# Fitting a helical minibinder to an ester cyclase

The surface that the binder covers is a largely nonpolar patch on an ester cyclase from the Terrabacteria group. Leucines project from helices, and the loops around them contribute proline, glycine, valine and alanine.

Target sequence: MVSDLDAAHHELSLSTPTPRRHAMSSTQELKARARRLAEEVFGQGDLAVADELVSADYAHNVPGDQPTPGLAGLKEWVTLMHRTFPDFHVIVEDEIAEGDRVVQRLTTRGTHQGELLGVPPTGKKVSIPVIEINRVGPDGKFVEHWSSVDLLGLLQQLGALPTELSAQA

Starting minibinder, 77 residues: MSGLTIPEWAEALFEAADRGDDERLDALADAYVSSDLDTEEGRLELVRLMLRYAGDTDEGLMAFAKAVVRIYNKRNQ

The two are predicted to dock like this:
Amino acid sequence: MVSDLDAAHHELSLSTPTPRRHAMSSTQELKARARRLAEEVFGQGDLAVADELVSADYAHNVPGDQPTPGLAGLKEWVTLMHRTFPDFHVIVEDEIAEGDRVVQRLTTRGTHQGELLGVPPTGKKVSIPVIEINRVGPDGKFVEHWSSVDLLGLLQQLGALPTELSAQA
Amino acid sequence: MSGLTIPEWAEALFEAADRGDDERLDALADAYVSSDLDTEEGRLELVRLMLRYAGDTDEGLMAFAKAVVRIYNKRNQ
């Protein structure tokens, strides 16, 4: 789950379209849409919001095997995450937008209650940092993302990997 | 399987995971956890070696994770 040209009211009367309030900047709009993608789609499992925000041909650049491509794949991932972590939620720590891209530093949290990476439910609470990049297309929908996830930290928190991994002497 | 060393176990486990040979990976993990080398020190050495084989690629880290999880599951069944 999660306007820019507003110098307050200066050029309104020459426009022929319907009245407009001041639009958010394109950067602010992109951040707002990305926050909804993080918080509502991923964090709350709201698949209807995914239909609103994400292109049908959404490209996934995540570690591991790519299952189903596109929006359908995103929905499958979100569904799987909420089965695995019924209390899954996302905290947006930071957002930076430029051009057609937004970068988010996220913290994802949940209680491990379904199979994950082959590990049976452990009941452990996890808190995992994630870096996400999303690109918006011409219609304002997200068309592509890249993700970096702390896989080693996740496995350590699940108990599948020792916490004493030190550099080899 | 007498006589395998920790480096030989690490290489075999990592290669099976990297190839997607799940049946072989399962058999290797079962054999390792049944061996005299499945000690806290042996597991740590095994994990360190497999992590070095993974390098810095996503594919290598996923292979590493699969191998580690298979060993964990065999020990905790």
């Amino acid at each position: 789950m999660v306007s820019d040209l507003d110098a307050a009211h200066h050029e309104l009367s020459l426009s022929t379209p319907t009245p407009r309030r001041h639009a958010m900047s394109s950067t602010q709009e992109l951040k707002a849409r990305a926050r909804r993608l993080a918080e509502e789609v991923f964090g709350q499992g709201d698949l209807a919001v995914a239909d609103e925000l994400v292109s049908a041909d959404y490209a996934h650049n995540v570690p591991g095997d790519q299952p189903t491509p596109g929006l359908a794949g995103l929905k499958e991932w979100v569904t799987l995450m909420h089965r695995t972590f019924p209390d899954f939620h996302v905290i947006v720590e930071d957002e930076i937008a430029e051009g057609d891209r937004v970068v988010q530093r996220l913290t994802t949290r949940g209680t491990h209650q379904g199979e994950l990476l082959g590990v049976p439910p452990t009941g452990k609470k996890v808190s995992i940092p994630v870096i996400e990049i999303n690109r918006v297309g011409p219609d304002g929908k997200f068309v592509e993302h890249w993700s970096s996830v702390d896989l080693l930290g996740l496995l350590q928190q699940l108990g599948a990997l020792p916490t004493e991994l030190s550099a080899q002497a | 399987m007498s006589g395998l060393t920790i480096p030989e176990w690490a290489e075999a486990l990592f290669e099976a995971a990297d190839r997607g040979d799940d049946e072989r990976l399962d058999a290797l993990a079962d054999a390792y956890v049944s061996s005299d080398l499945d000690t806290e020190e042996g597991r740590l050495e095994l994990v360190r070696l497999m992590l070095r084989y993974a390098g810095d690629t996503d594919e290598g880290l996923m292979a590493f994770a699969k191998a580690v999880v298979r060993i964990y599951n065999k020990r905790n069944q």

Two binder helices face the patch. On helix 3, L44, V47 and L51 meet target P162, L165 and L152, respectively. Helix 4 presents D58, F64, V68, V69, Y72 and N73.

Every binding verdict comes from a predicted interface, so structures and outcomes alike are computed, not measured. Each variant is built from and compared with the current lead, initially the starting design.

## 1. Y72S

Binder Y72, on helix 4, rests against target V119, G159 and A160. Y72S replaces its large ring with a small polar side chain.

In a word, the prediction for Y72S is worse. The variant has no reliably modelled position on the target, plausibly because serine cannot span the two loops that tyrosine touches. Y72 stays.

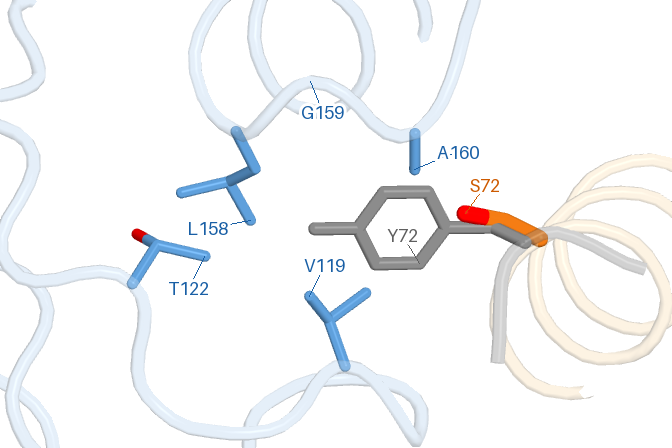
Y72S is shown with the old side chain in gray, the new one in orange, and target residues including V119, G159 and A160 in blue. Dashes in these pictures mark polar contacts in a single prediction; only those that persist from model to model count as bonds in the text.

## 2. Y72K

Y72K puts a long, flexible, positively charged side chain where the ring meets target V119, G159 and A160.

With Y72K, predicted binding comes out weaker than for the current lead. No dependable complex emerges, and the substitution is dropped. Lysine has reach, but it lacks a flat face, and these uncharged residues probably offer its charge little compensation.

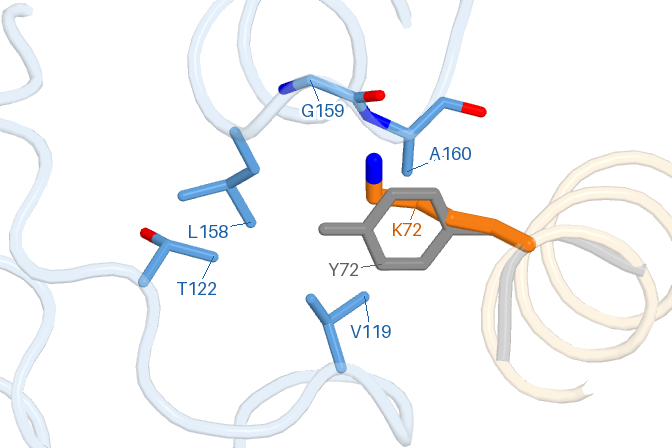
Y72K is overlaid on the earlier design's pose beside target V119, G159 and A160.

## 3. Y72I

Y72I offers the same target residues, V119, G159 and A160, a branched hydrocarbon in place of tyrosine.

Set against the current lead, the Y72I variant is judged worse in predicted binding. Its placement on the target is uncertain. Nonpolar character alone appears insufficient here, and the lead keeps tyrosine.

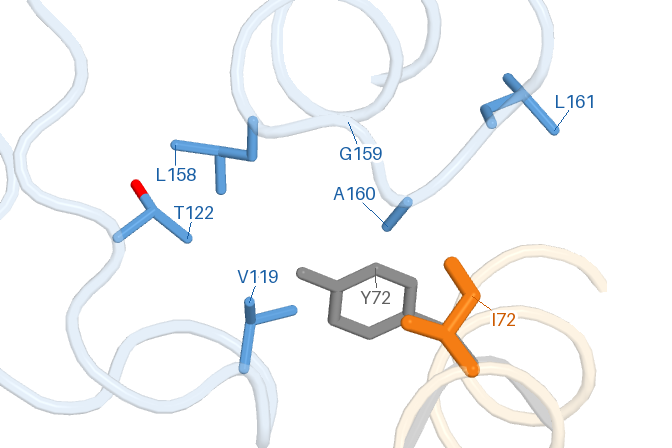
Y72I is superimposed on the earlier pose near target V119, G159, A160 and L161.

## 4. F64L

Binder F64, on helix 4, lies against target L152 and L161. F64L exchanges its ring for a smaller aliphatic group.

Given F64L, the variant is expected to roughly equal the current lead in binding the target. L64 only grazes target L152, and binder L51 loses its contact with that leucine. The contacts do not explain why these losses cost so little. With no gain, F64 is retained.

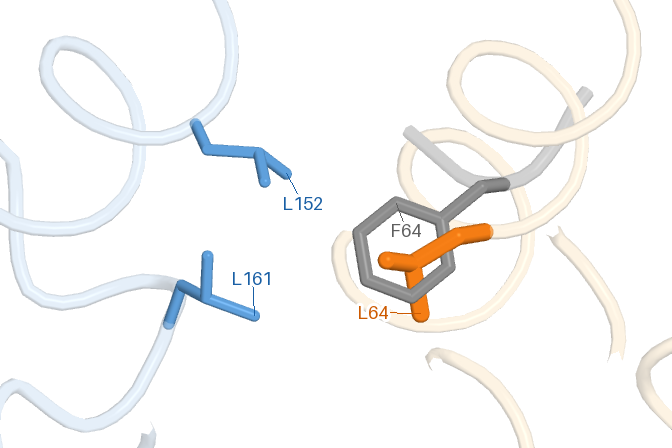
F64L is shown with target L152 and L161.

## 5. Y72F

Y72F removes only the hydroxyl from the binder side chain that lies on target V119, G159 and A160.

Carrying Y72F, the binder is predicted to be impaired relative to the current lead. It cannot be placed with confidence, and Y72 remains. The hydroxyl seems to matter, although no hydrogen bond from it appears among the lead's contacts to explain why.

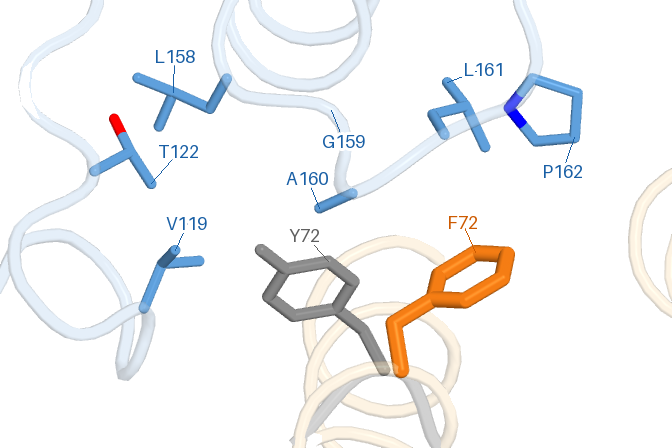
Y72F is laid onto the earlier pose among target V119, T122, L158, G159 and A160.

## 6. Y72A

Y72A trims the tyrosine contacting target V119, G159 and A160 to a methyl group.

The one-word forecast for Y72A is worse. Again no trustworthy arrangement is found, and the lead is unchanged. Together, the substitutions at this position suggest that the site suits the whole tyrosine, ring and hydroxyl combined.

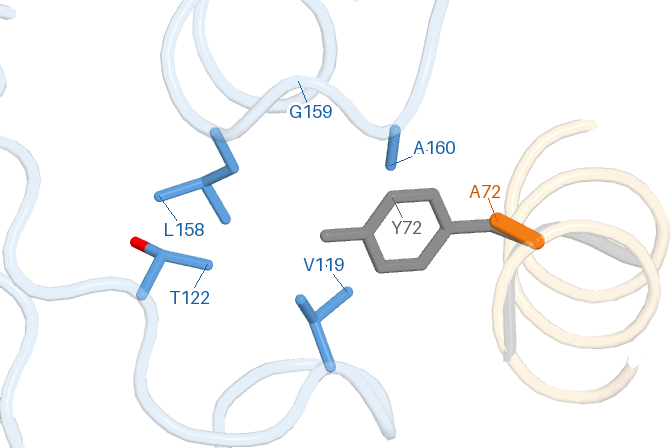
Y72A is overlaid on the earlier pose next to target V119, G159 and A160.

## 7. M62Y

Binder M62, on helix 4, only brushes target G64 and L151. M62Y replaces its flexible chain with an aromatic ring.

With M62Y, computed binding comes out stronger than for the current lead. Y62 settles against target P63, G64 and L151, while binder R48 gains a hydrogen bond to the backbone of target E164. A flat ring probably covers the proline and exposed glycine backbone better than methionine does. This variant becomes the current lead.

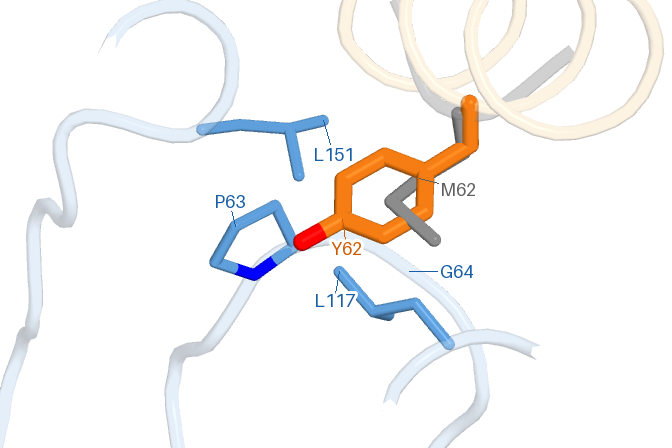
M62Y is shown with target P63, G64, L117 and L151.

## 8. F64Y

F64Y adds a hydroxyl to the binder ring that contacts target L152 and L161.

Compared with the current lead, the F64Y variant is judged far worse in predicted binding. No convincing bound structure is obtained, so F64 stays. Since leucine is tolerated here in the starting design, the likely problem is extra length or a polar group buried among leucines without a hydrogen-bond partner.

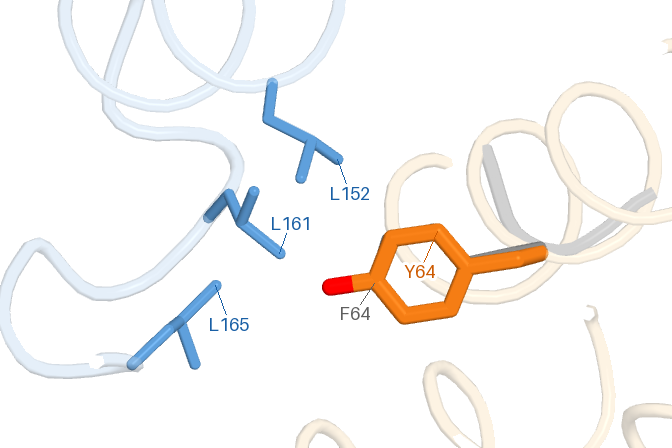
F64Y is superimposed on the earlier pose with target L152, L161 and L165.

## 9. Y62F

Y62F takes the hydroxyl off the binder ring covering target P63, G64 and L151.

Given Y62F, the variant is expected to bind about as well as the current lead. F62 keeps the same target partners, which suggests that the ring does the work here, whereas position 72 also appears to need the hydroxyl. The lead keeps Y62.

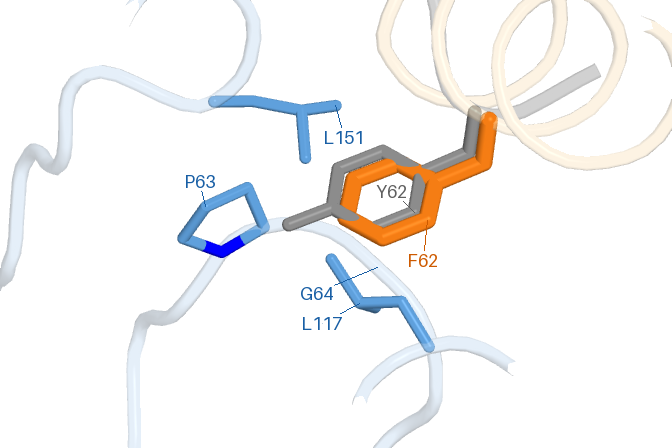
Y62F appears beside target P63, G64, L117 and L151.

## 10. V69F

Binder V69, on helix 4, sits against the target loop at G118 and V119. V69F introduces a much larger nonpolar side chain.

Carrying V69F, the binder is severely impaired in modelled binding relative to the current lead. Its position on the target is unresolved. Valine probably already fills the available space, so a ring would push helix and loop apart. V69 is kept.

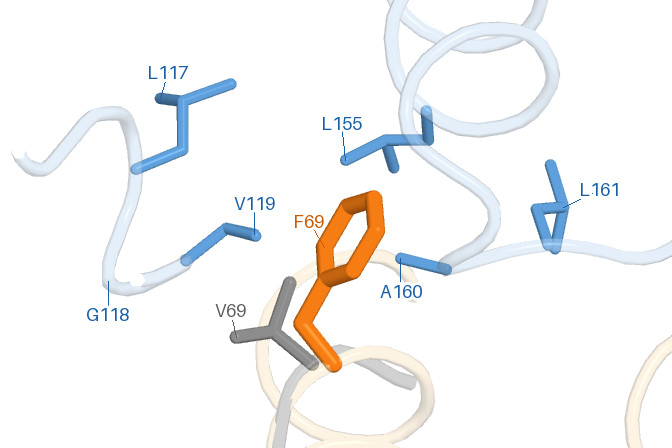
V69F is laid onto the earlier pose near target L117, G118, V119 and L155.

## 11. V47Y

In the current lead, V47 on helix 3 touches target P162 and L165. V47Y substitutes a much larger aromatic side chain.

Summed up briefly, the prediction for V47Y is far better. Y47 keeps both partners and also reaches target L161. Elsewhere, binder L51 gains contact with target L165, and binder A65 with target L151. Binder E40 comes close to target E164, a pairing of like charges that the broader packing apparently outweighs.

The ring likely fills space that valine leaves open. This variant, carrying M62Y and V47Y, becomes the current lead.

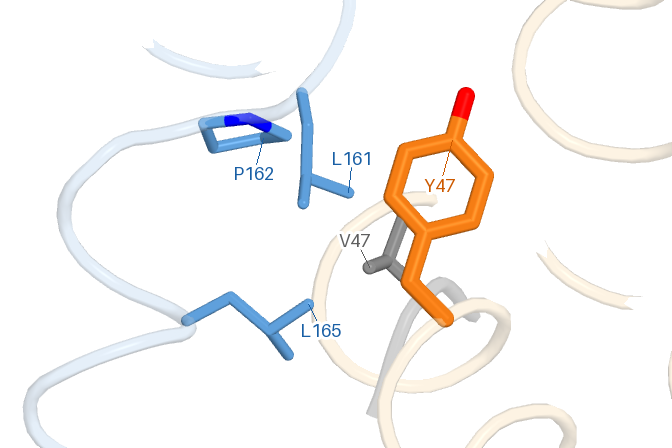
V47Y is shown with target L161, P162 and L165.

## 12. Y62V

Y62V places a short, branched side chain where the binder's ring meets target P63, G64 and L151.

With Y62V, predicted binding comes out weaker than for the current lead. V62 makes only glancing contact with target L151, and binder L51 loses its hold on target L165. Valine is nonpolar but seems too short to reach the loop, so Y62 stays.

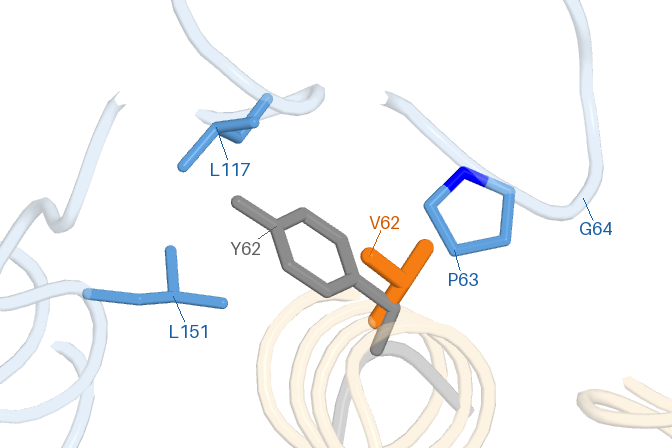
Y62V appears with target P63, G64, L117 and L151.

## 13. N73K

Binder N73, on helix 4, forms a hydrogen bond to the backbone of target G118. N73K exchanges its amide for a longer, charged side chain.

Weighed against the current lead, the N73K variant is judged worse in computed binding. The hydrogen bond disappears, and K73 merely skims target E115, G118 and P120. Binder Y62 gains packing and a hydrogen bond with target D65 but loses P63 and L151. Asparagine may therefore help position helix 4 as a whole, and it is retained.

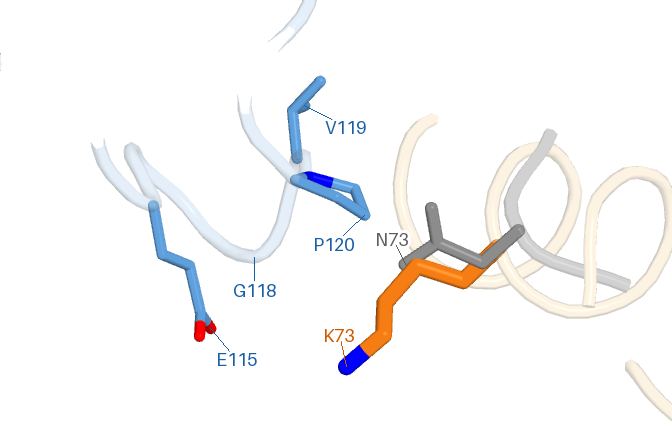
N73K is shown with target E115, G118, V119 and P120.

## 14. V68F

In the current lead, V68 on helix 4 rests on target L161. V68F enlarges it to an aromatic ring.

Given V68F, the variant is expected to fall far short of the current lead in binding the target. No reliable complex is modelled. As at position 69, crowding is the likely cause, and valine stays.

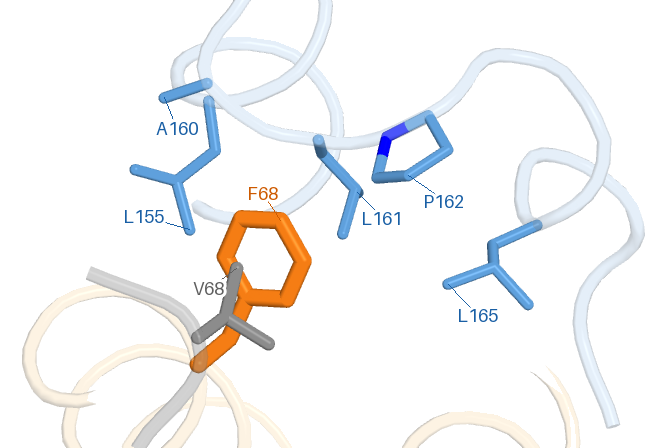
V68F is overlaid on the earlier pose among target L155, A160, L161, P162 and L165.

## 15. Y62S

Y62S replaces the binder ring lying on target P63, G64 and L151 with a small side chain that also bears a hydroxyl.

Carrying Y62S, the binder is predicted to bind less well than the current lead. S62 makes no persistent contact with the target, which supports the inference that this position depends on aromatic surface. The substitution is not kept.

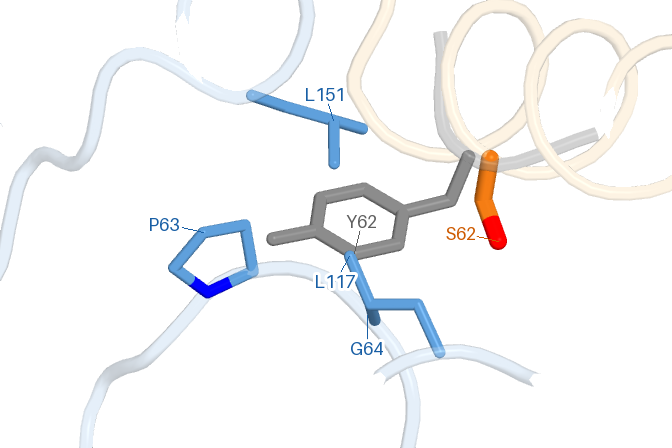
Y62S is shown beside target P63, G64, L117 and L151.

## What this target wants from a binder

The best design carries V47Y and M62Y. It is predicted to bind far better than the starting design, and its interface is modelled with confidence.

Final sequence: MSGLTIPEWAEALFEAADRGDDERLDALADAYVSSDLDTEEGRLELYRLMLRYAGDTDEGLYAFAKAVVRIYNKRNQ

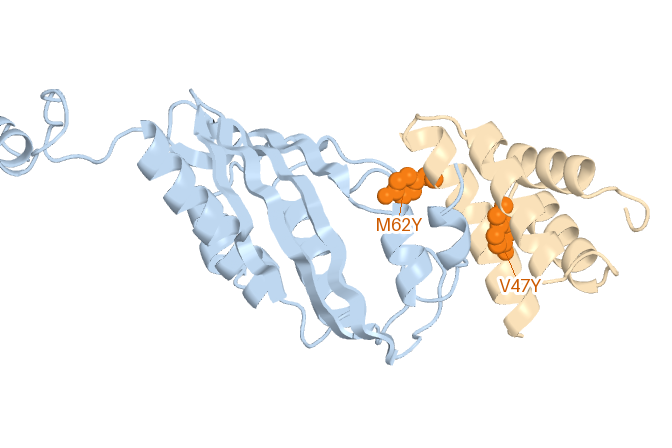
The whole final complex shows the target in pale blue, the binder in pale orange, and the V47Y and M62Y side chains as orange spheres.

The predictions favor large rings at binder positions 47 and 62: tyrosine at 47 against target L161, P162 and L165, and tyrosine or phenylalanine at 62 against target P63, G64 and L151. At position 72, facing target V119, G159 and A160, they prefer tyrosine to every replacement tried.

Elsewhere on helix 4, they favor phenylalanine or leucine at 64, compact valines at 68 and 69, and asparagine at 73 for its hydrogen bond to the backbone of target G118.

They argue against small side chains at 62 and lysine at 73, and most strongly against tyrosine at 64 and phenylalanine at 68 or 69. Added bulk is expected to help where the interface seems to have room, and to hurt where the fit already appears close.